The target was a TetR/AcrR family transcriptional regulator from Pseudomonadota: MDTKELILSSAQRLVQQRGFNGFSYADVADEVGIRKASLHHHFASKVDLGVALVEAYAAQFDQALADIERRDTTALAKLKDYVAIYRATLQSDRLCMCGMLATEALTLDDAMLPRLQRFFARNTEWLAQLLAEGRSQGVLVFDGAAADHARAALSMLQGASLVCRSSNDMDAFDRTTAILINGFMRKG

The starting design was a 67-residue minibinder: DDDDDDDEEASRRFLARIEEVRKAAEGTAAAAASSILVNQLEGDVRIGRPEEALRTLTAYLEDLRRR

Structure prediction before any mutation:
Amino acid sequence: MDTKELILSSAQRLVQQRGFNGFSYADVADEVGIRKASLHHHFASKVDLGVALVEAYAAQFDQALADIERRDTTALAKLKDYVAIYRATLQSDRLCMCGMLATEALTLDDAMLPRLQRFFARNTEWLAQLLAEGRSQGVLVFDGAAADHARAALSMLQGASLVCRSSNDMDAFDRTTAILINGFMRKG
Amino acid sequence: DDDDDDDEEASRRFLARIEEVRKAAEGTAAAAASSILVNQLEGDVRIGRPEEALRTLTAYLEDLRRR
Repeated sequence: MDTKELILSSAQRLVQQRGFNGFSYADVADEVGIRKASLHHHFASKVDLGVALVEAYAAQFDQALADIERRDTTALAKLKDYVAIYRATLQSDRLCMCGMLATEALTLDDAMLPRLQRFFARNTEWLAQLLAEGRSQGVLVFDGAAADHARAALSMLQGASLVCRSSNDMDAFDRTTAILINGFMRKG
Repeated sequence: DDDDDDDEEASRRFLARIEEVRKAAEGTAAAAASSILVNQLEGDVRIGRPEEALRTLTAYLEDLRRR
């Protein structure tokens, strides 16, 4: 892992735990063990760092989505795979980085905001295609547009994650996400 | 010093724990999620947080085996 990757790893963790506005270049430089001048060499401004963070996080998520798509299994199982990403993130004392950024959207630079919007659009589209495929295969059951259910699912996962962070109640997170999953299952 | 020895031990245990997680997650709903988590925690080890990474991965593995 090169210095640029270490900077991104440190900053991603700090965003996921404190928010983008909750850390400084000094925090990252101290953690990585470099001087601030070296940090500025890689990322001239915090906005440049922020853009790189969203792009790197989106790439991590795109890889996970591709891995889920490659599984030879049902759309229901793939939905569970998607939910498991949020659960694992919580188990590392983190929230989805883009969920954290969404809470700060009013203060984000114009360079960051469109990338954040693309992350959510990509995830919503991926979920909508999964749900539509599952319904056409008879594995998932629901009324109405798959896109609307995808937005509801994404919203529930982000909200359940946020609430779990503050309550420290993983059992409640599991019960909430079980409602999401069971809502798509055939009865009996 | 003592800190370096503790970090080296935690790093070794972390690497072993990765393999246990991969084995436990293989073919399950947790495979993609586990890969993301492992990559993030490997970053934590390299920035000098191997004990925290090890605790997190160990707790994750225990939960994974219960499910």

All structures and binding outcomes here were computed, and none was tested by experiment.

The binder's second helix laid A32, A33 and I36 against a nonpolar patch formed by target A64, I68, A84 and I85. Farther along, binder D44 and R49 formed salt bridges with target R94 and E31, respectively. The third helix rested on target R87, A88, Q91 and S92.

## Mutant 1: A29V, A33G

Binder A29 had touched target K80, and A33 had rested on target A84 and I85. Predicted binding was about unchanged, so neither edit was kept. V29 also reached target A77, while G33 only grazed the surface. New contacts from binder A32 and L37 may have offset the lost methyl group.

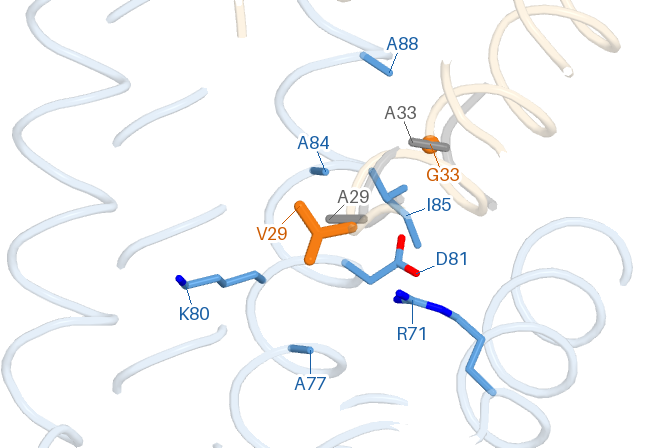
A29V and A33G near target K80, A84 and I85, with old side chains gray, new ones orange and target residues blue. These views use one predicted model apiece and draw its polar contacts as dashes; a bond that most other predictions lack is treated as absent in the text.

## Mutant 2: A29N, I47K

Binder A29 had sat against target K80, and I47 against target S10 and E31. The pair was predicted to weaken binding. N29 gained hydrogen bonds to target A77 and D81, but K47 brought a positive charge near target R13, and repulsion may have outweighed that gain.

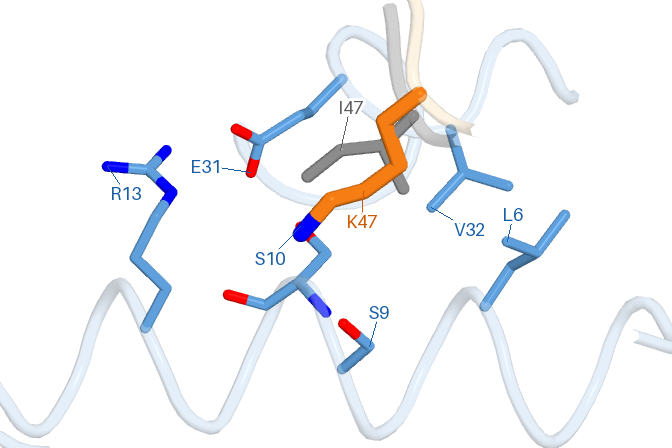
I47K beside target S10, R13 and E31.

## Mutant 3: R49I, D63H

Binder R49 had paired with target E31, while D63 had paired with target R87 and hydrogen-bonded to target Q91. This mutant was expected to be a far weaker binder. I49 lay against target R13 and H63 hydrogen-bonded to target R87, but both salt bridges were gone, a likely cause.

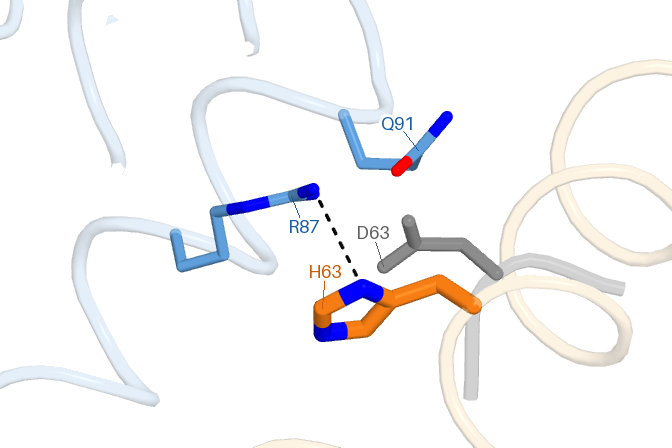
D63H beside target R87 and Q91.

## Mutant 4: L37Y, D63P

Binder L37 had brushed target A88 and S92, and D63 had engaged target R87 and Q91. Much weaker binding was predicted, with no reliable placement of the binder. Proline may have disrupted the third helix, or tyrosine may have crowded the interface.

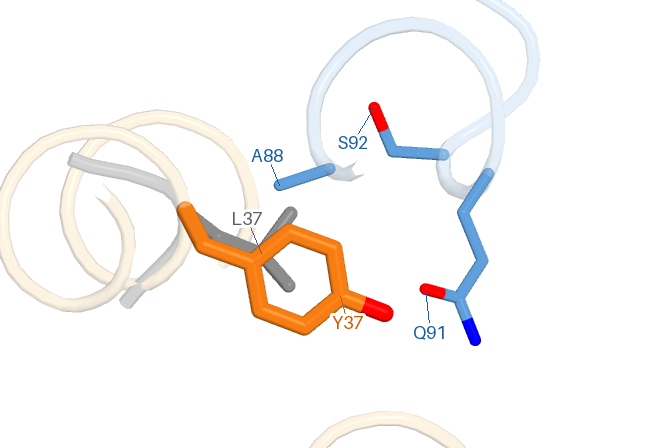
L37Y near target A88, Q91 and S92.

## Mutant 5: A33V, R46H

Binder A33 had nestled against target A84 and I85, and R46 had touched target M1. The edits were predicted to weaken binding greatly. The complex was too uncertain to read contacts from, though branched valine plausibly needed more room than position 33 offered.

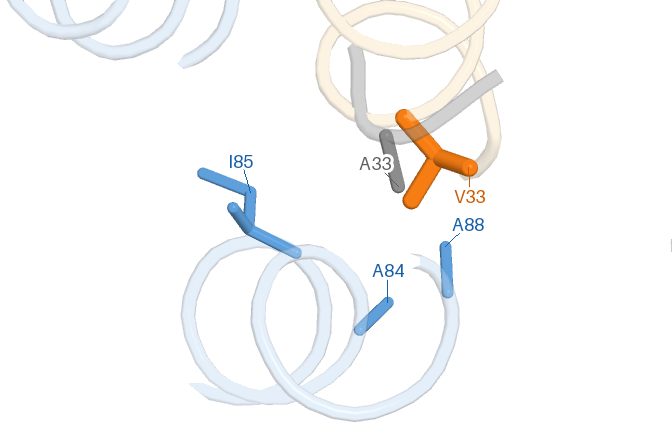
A33V facing target A84, I85 and A88.

## Mutant 6: D44Q, I47R

Binder D44 had bridged to target R94, and I47 had leaned on target S10 and E31. The mutant was predicted to bind far more weakly, and no dependable arrangement emerged. Removing an acid and adding a base probably suited the area around target R13 and R94 poorly.

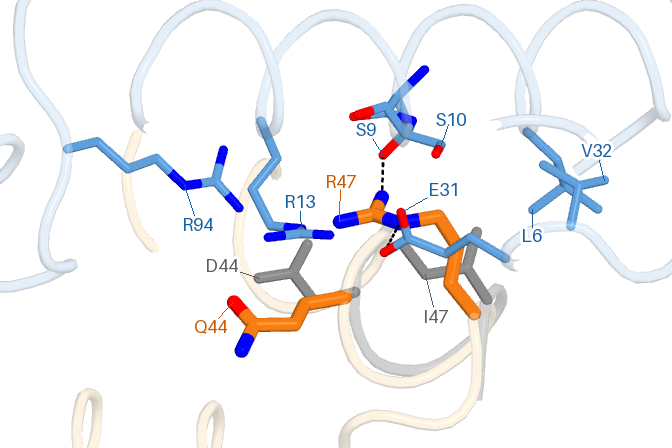
D44Q and I47R near target R13, E31 and R94.

## Mutant 7: A33N, D44N

Binder A33 had contacted target A84 and I85, and D44 had paired with target R94. A far weaker binder was expected, and its position on the target was unresolved. Extra bulk at 33 or the lost charge at 44 could have been responsible.

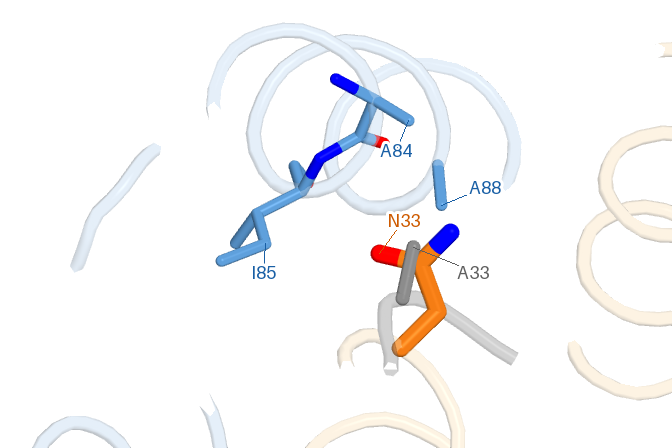
A33N beside target A84, I85 and A88.

## Mutant 8: Q40S, D63Y

Binder Q40 had only skimmed target residues including Y57, Q60 and R94, while D63 had held target R87 and Q91. Predicted binding hardly moved, and the working design stayed as it was. S40 hydrogen-bonded to target R94, and Y63 lay against target R87. These contacts, with added packing by binder A32 and L37, may have made up for the missing salt bridge.

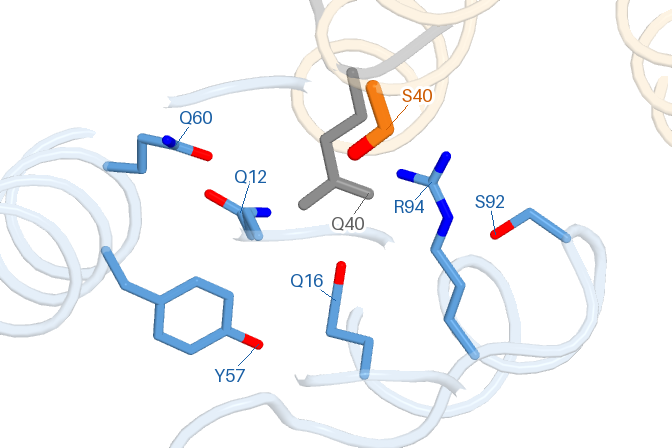
Q40S among target Y57, Q60 and R94.

## Mutant 9: A33E, R49K

Binder A33 had rested on target A84 and I85, and R49 had paired with target E31. The combination was predicted to weaken binding sharply. K49 kept that salt bridge and E33 formed one with target R87, but binder A29, T56 and Y60 lost contact with target K80, S92 and A88, respectively. The larger residue at 33 may have pushed the surfaces apart.

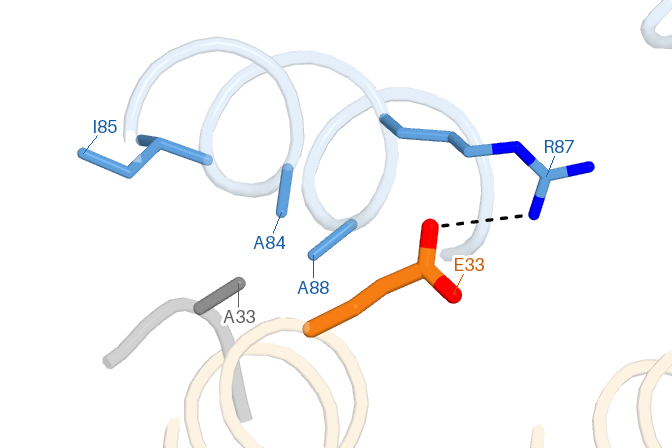
A33E near target A84, I85, R87 and A88.

## Mutant 10: A33Q, Y60H

Binder A33 had touched target A84 and I85, and Y60 had covered target A88 and Q91. This mutant was predicted to bind much more weakly and could not be placed with confidence. Crowding at 33 was again plausible, although losing tyrosine may also have mattered.

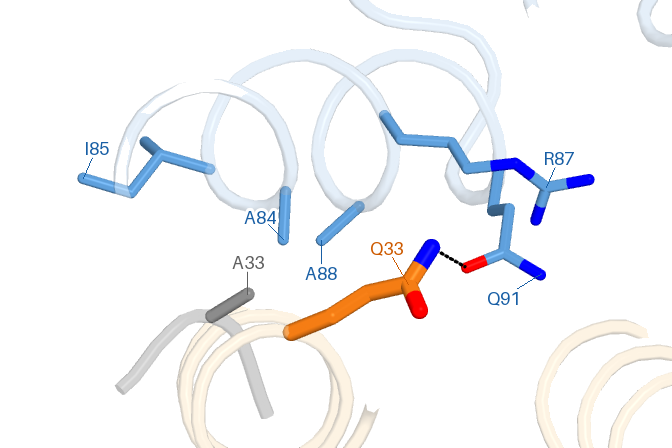
A33Q near target A84, I85, A88 and Q91.

## Mutant 11: D63E, R67E

Binder D63 had engaged target R87 and Q91, and R67 had lain against target R87 despite their like charges. The result was expected to be a weaker binder. E63 retained the salt bridge but not the hydrogen bond to target Q91, and E67 made no lasting contact. Those losses apparently outweighed any relief from repulsion.

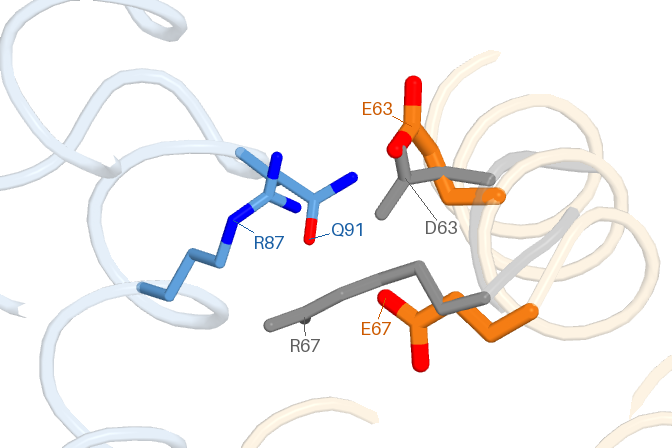
D63E and R67E with target R87 and Q91.

## Mutant 12: I47R, Y60R

Binder I47 had met target S10 and E31, and Y60 had met target A88 and Q91. The edits were predicted to weaken binding severely, leaving no trustworthy model of the complex. The new arginines may have been repelled by target R13 and R87.

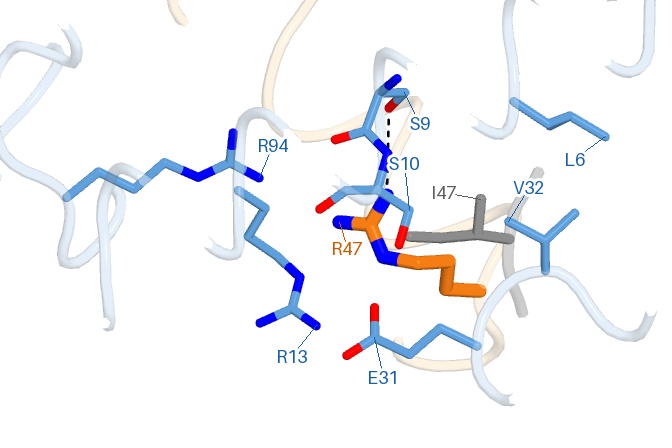
I47R near target S10, R13, E31 and R94.

## Mutant 13: A29K, R67L

Binder A29 had touched target K80, and R67 had touched target R87. Far weaker binding was predicted. K29 lay against target K80 and D81, while L67 found no steady partner. These modest contact changes did not explain the size of the drop.

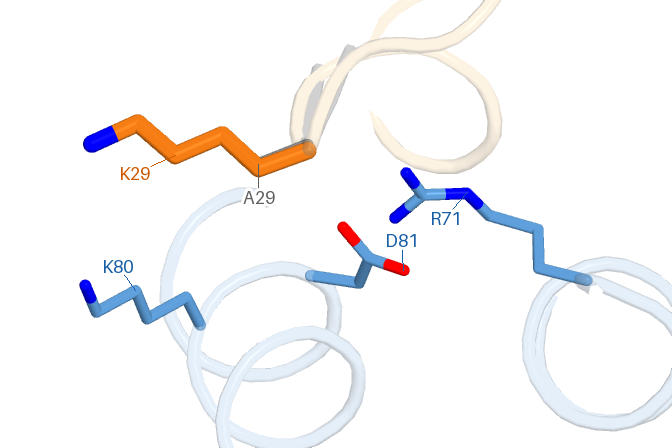
A29K near target R71, K80 and D81.

## Mutant 14: A29S, I36L

Binder A29 had sat on target K80, and I36 on target A64 and I85. The mutant was predicted to bind more tightly and became the working design. S29 touched both target K80 and D81, and L36 packed against target Q60. Small, polar serine may have suited its charged neighbours, and leucine generally favors helices more than isoleucine does, but neither edit was tried alone.

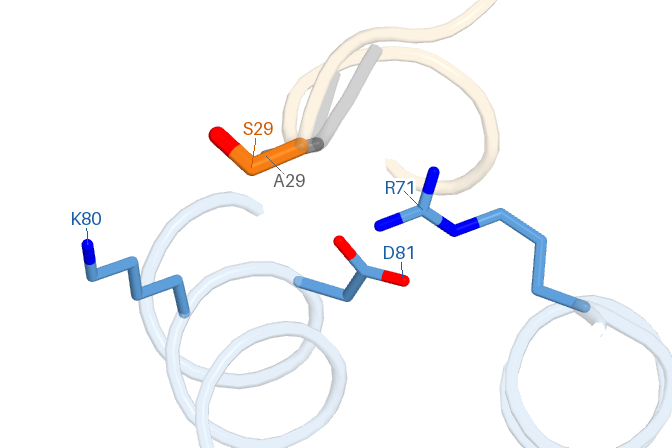
A29S near target R71, K80 and D81.

## Mutant 15: A32G, L37I

Binder A32 had rested on target I68, and L37 had grazed target A88 and S92. Against the new working design, this was expected to be a much weaker binder. G32 made a backbone hydrogen bond to target D81 and I37 settled onto target A88 and S92, but position 32 no longer packed on target I68, and binder S29 lost target D81. Both edits may also have destabilized the second helix.

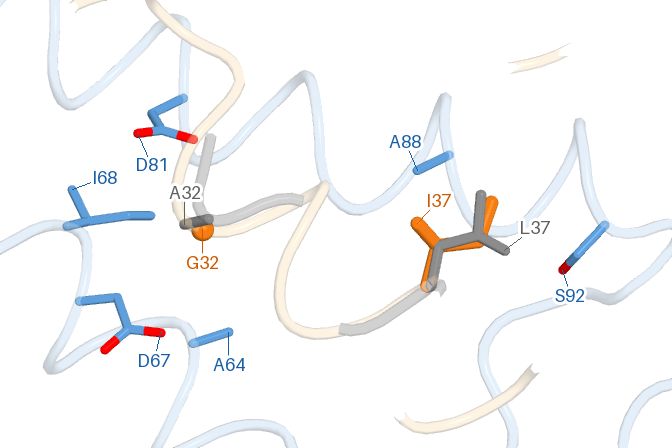
A32G and L37I with target I68, D81, A88 and S92.

## Mutant 16: Q40W, I47N

Binder Q40 had lightly touched target Y57, Q60, R94 and nearby residues, while I47 had lain on target L6, S10 and E31. The pair was predicted to strengthen binding, and both edits joined the working design. W40 packed against target Y57, T89 and R94 and hydrogen-bonded to target Q60. N47 hydrogen-bonded to the backbone of target L6. Binder D44 gained a salt bridge to target R13, while R49 lost its bridge to target E31. Tryptophan probably filled underused space, and asparagine added polarity without charge, though their contributions could not be separated.

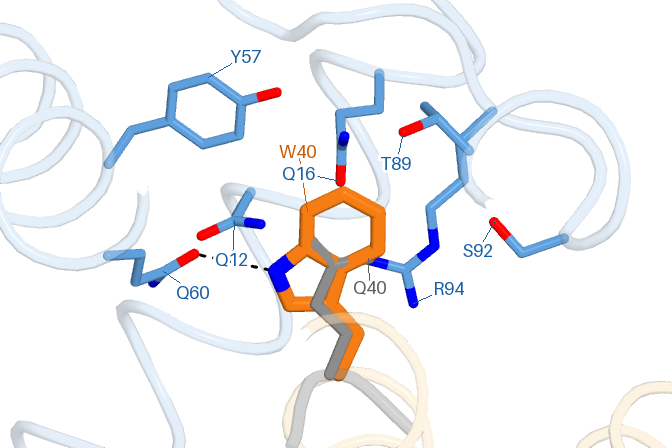
Q40W among target Y57, Q60, T89 and R94.

## Mutant 17: D6R, T56I

Binder D6 had made no steady contact, and T56 had touched target S92. Binding was predicted to stay about level, and the edits were set aside. R6 likewise found no partner and I56 still touched target S92, which probably left the interface much as before, although binder E52 came near the like charge of target D93.

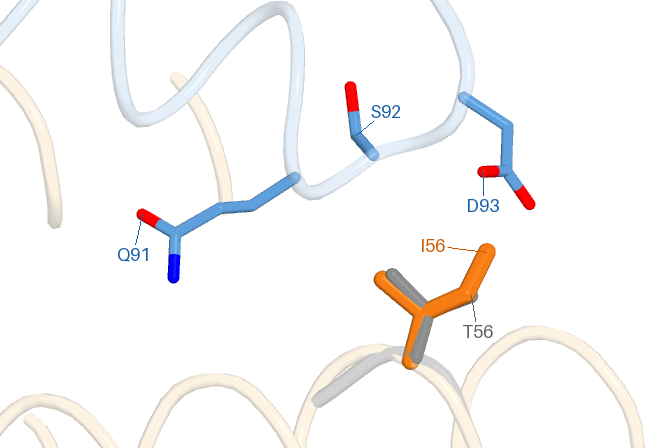
T56I beside target Q91, S92 and D93.

## The final design

The best design carried A29S, I36L, Q40W and I47N. Its interface was modelled with confidence, and it was predicted to bind far more tightly than the start.

Its sequence was: DDDDDDDEEASRRFLARIEEVRKAAEGTSAAAASSLLVNWLEGDVRNGRPEEALRTLTAYLEDLRRR

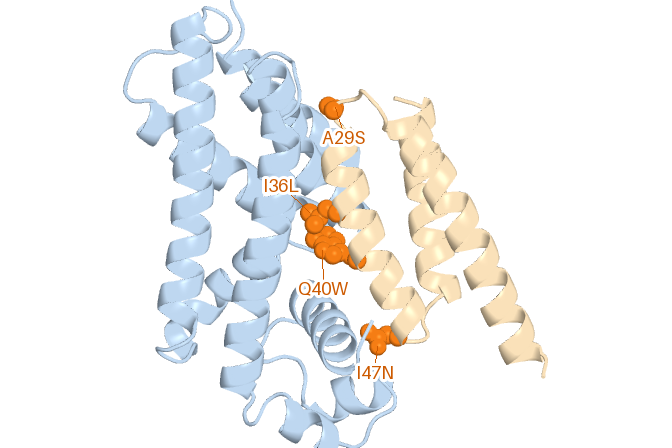
The final complex, with the target pale blue, the binder pale orange and side chains that differ from the start as orange spheres.

## What this target wants

The predictions favored a second helix with small residues at 32 and 33, facing target I68, A84 and I85, and a large aromatic at 40, reaching target Y57, T89 and R94. The gains came in pairs: serine at 29 with leucine at 36, and tryptophan at 40 with neutral, polar asparagine at 47. The best design also kept an acid at 44 for target R13 and R94, tyrosine at 60 over target A88 and Q91, and aspartate at 63 for target R87, though tyrosine at 63 was tolerated alongside Q40S.

The predictions disfavored mutants with anything larger than alanine at 33, a positive charge at 47, a neutral amide at 44, glycine at 32 or proline at 63, as well as those replacing binder R49, Y60 or R67. Every edit came with a partner, so these preferences remained inferences, best supported where they recurred, as at 33 and 47.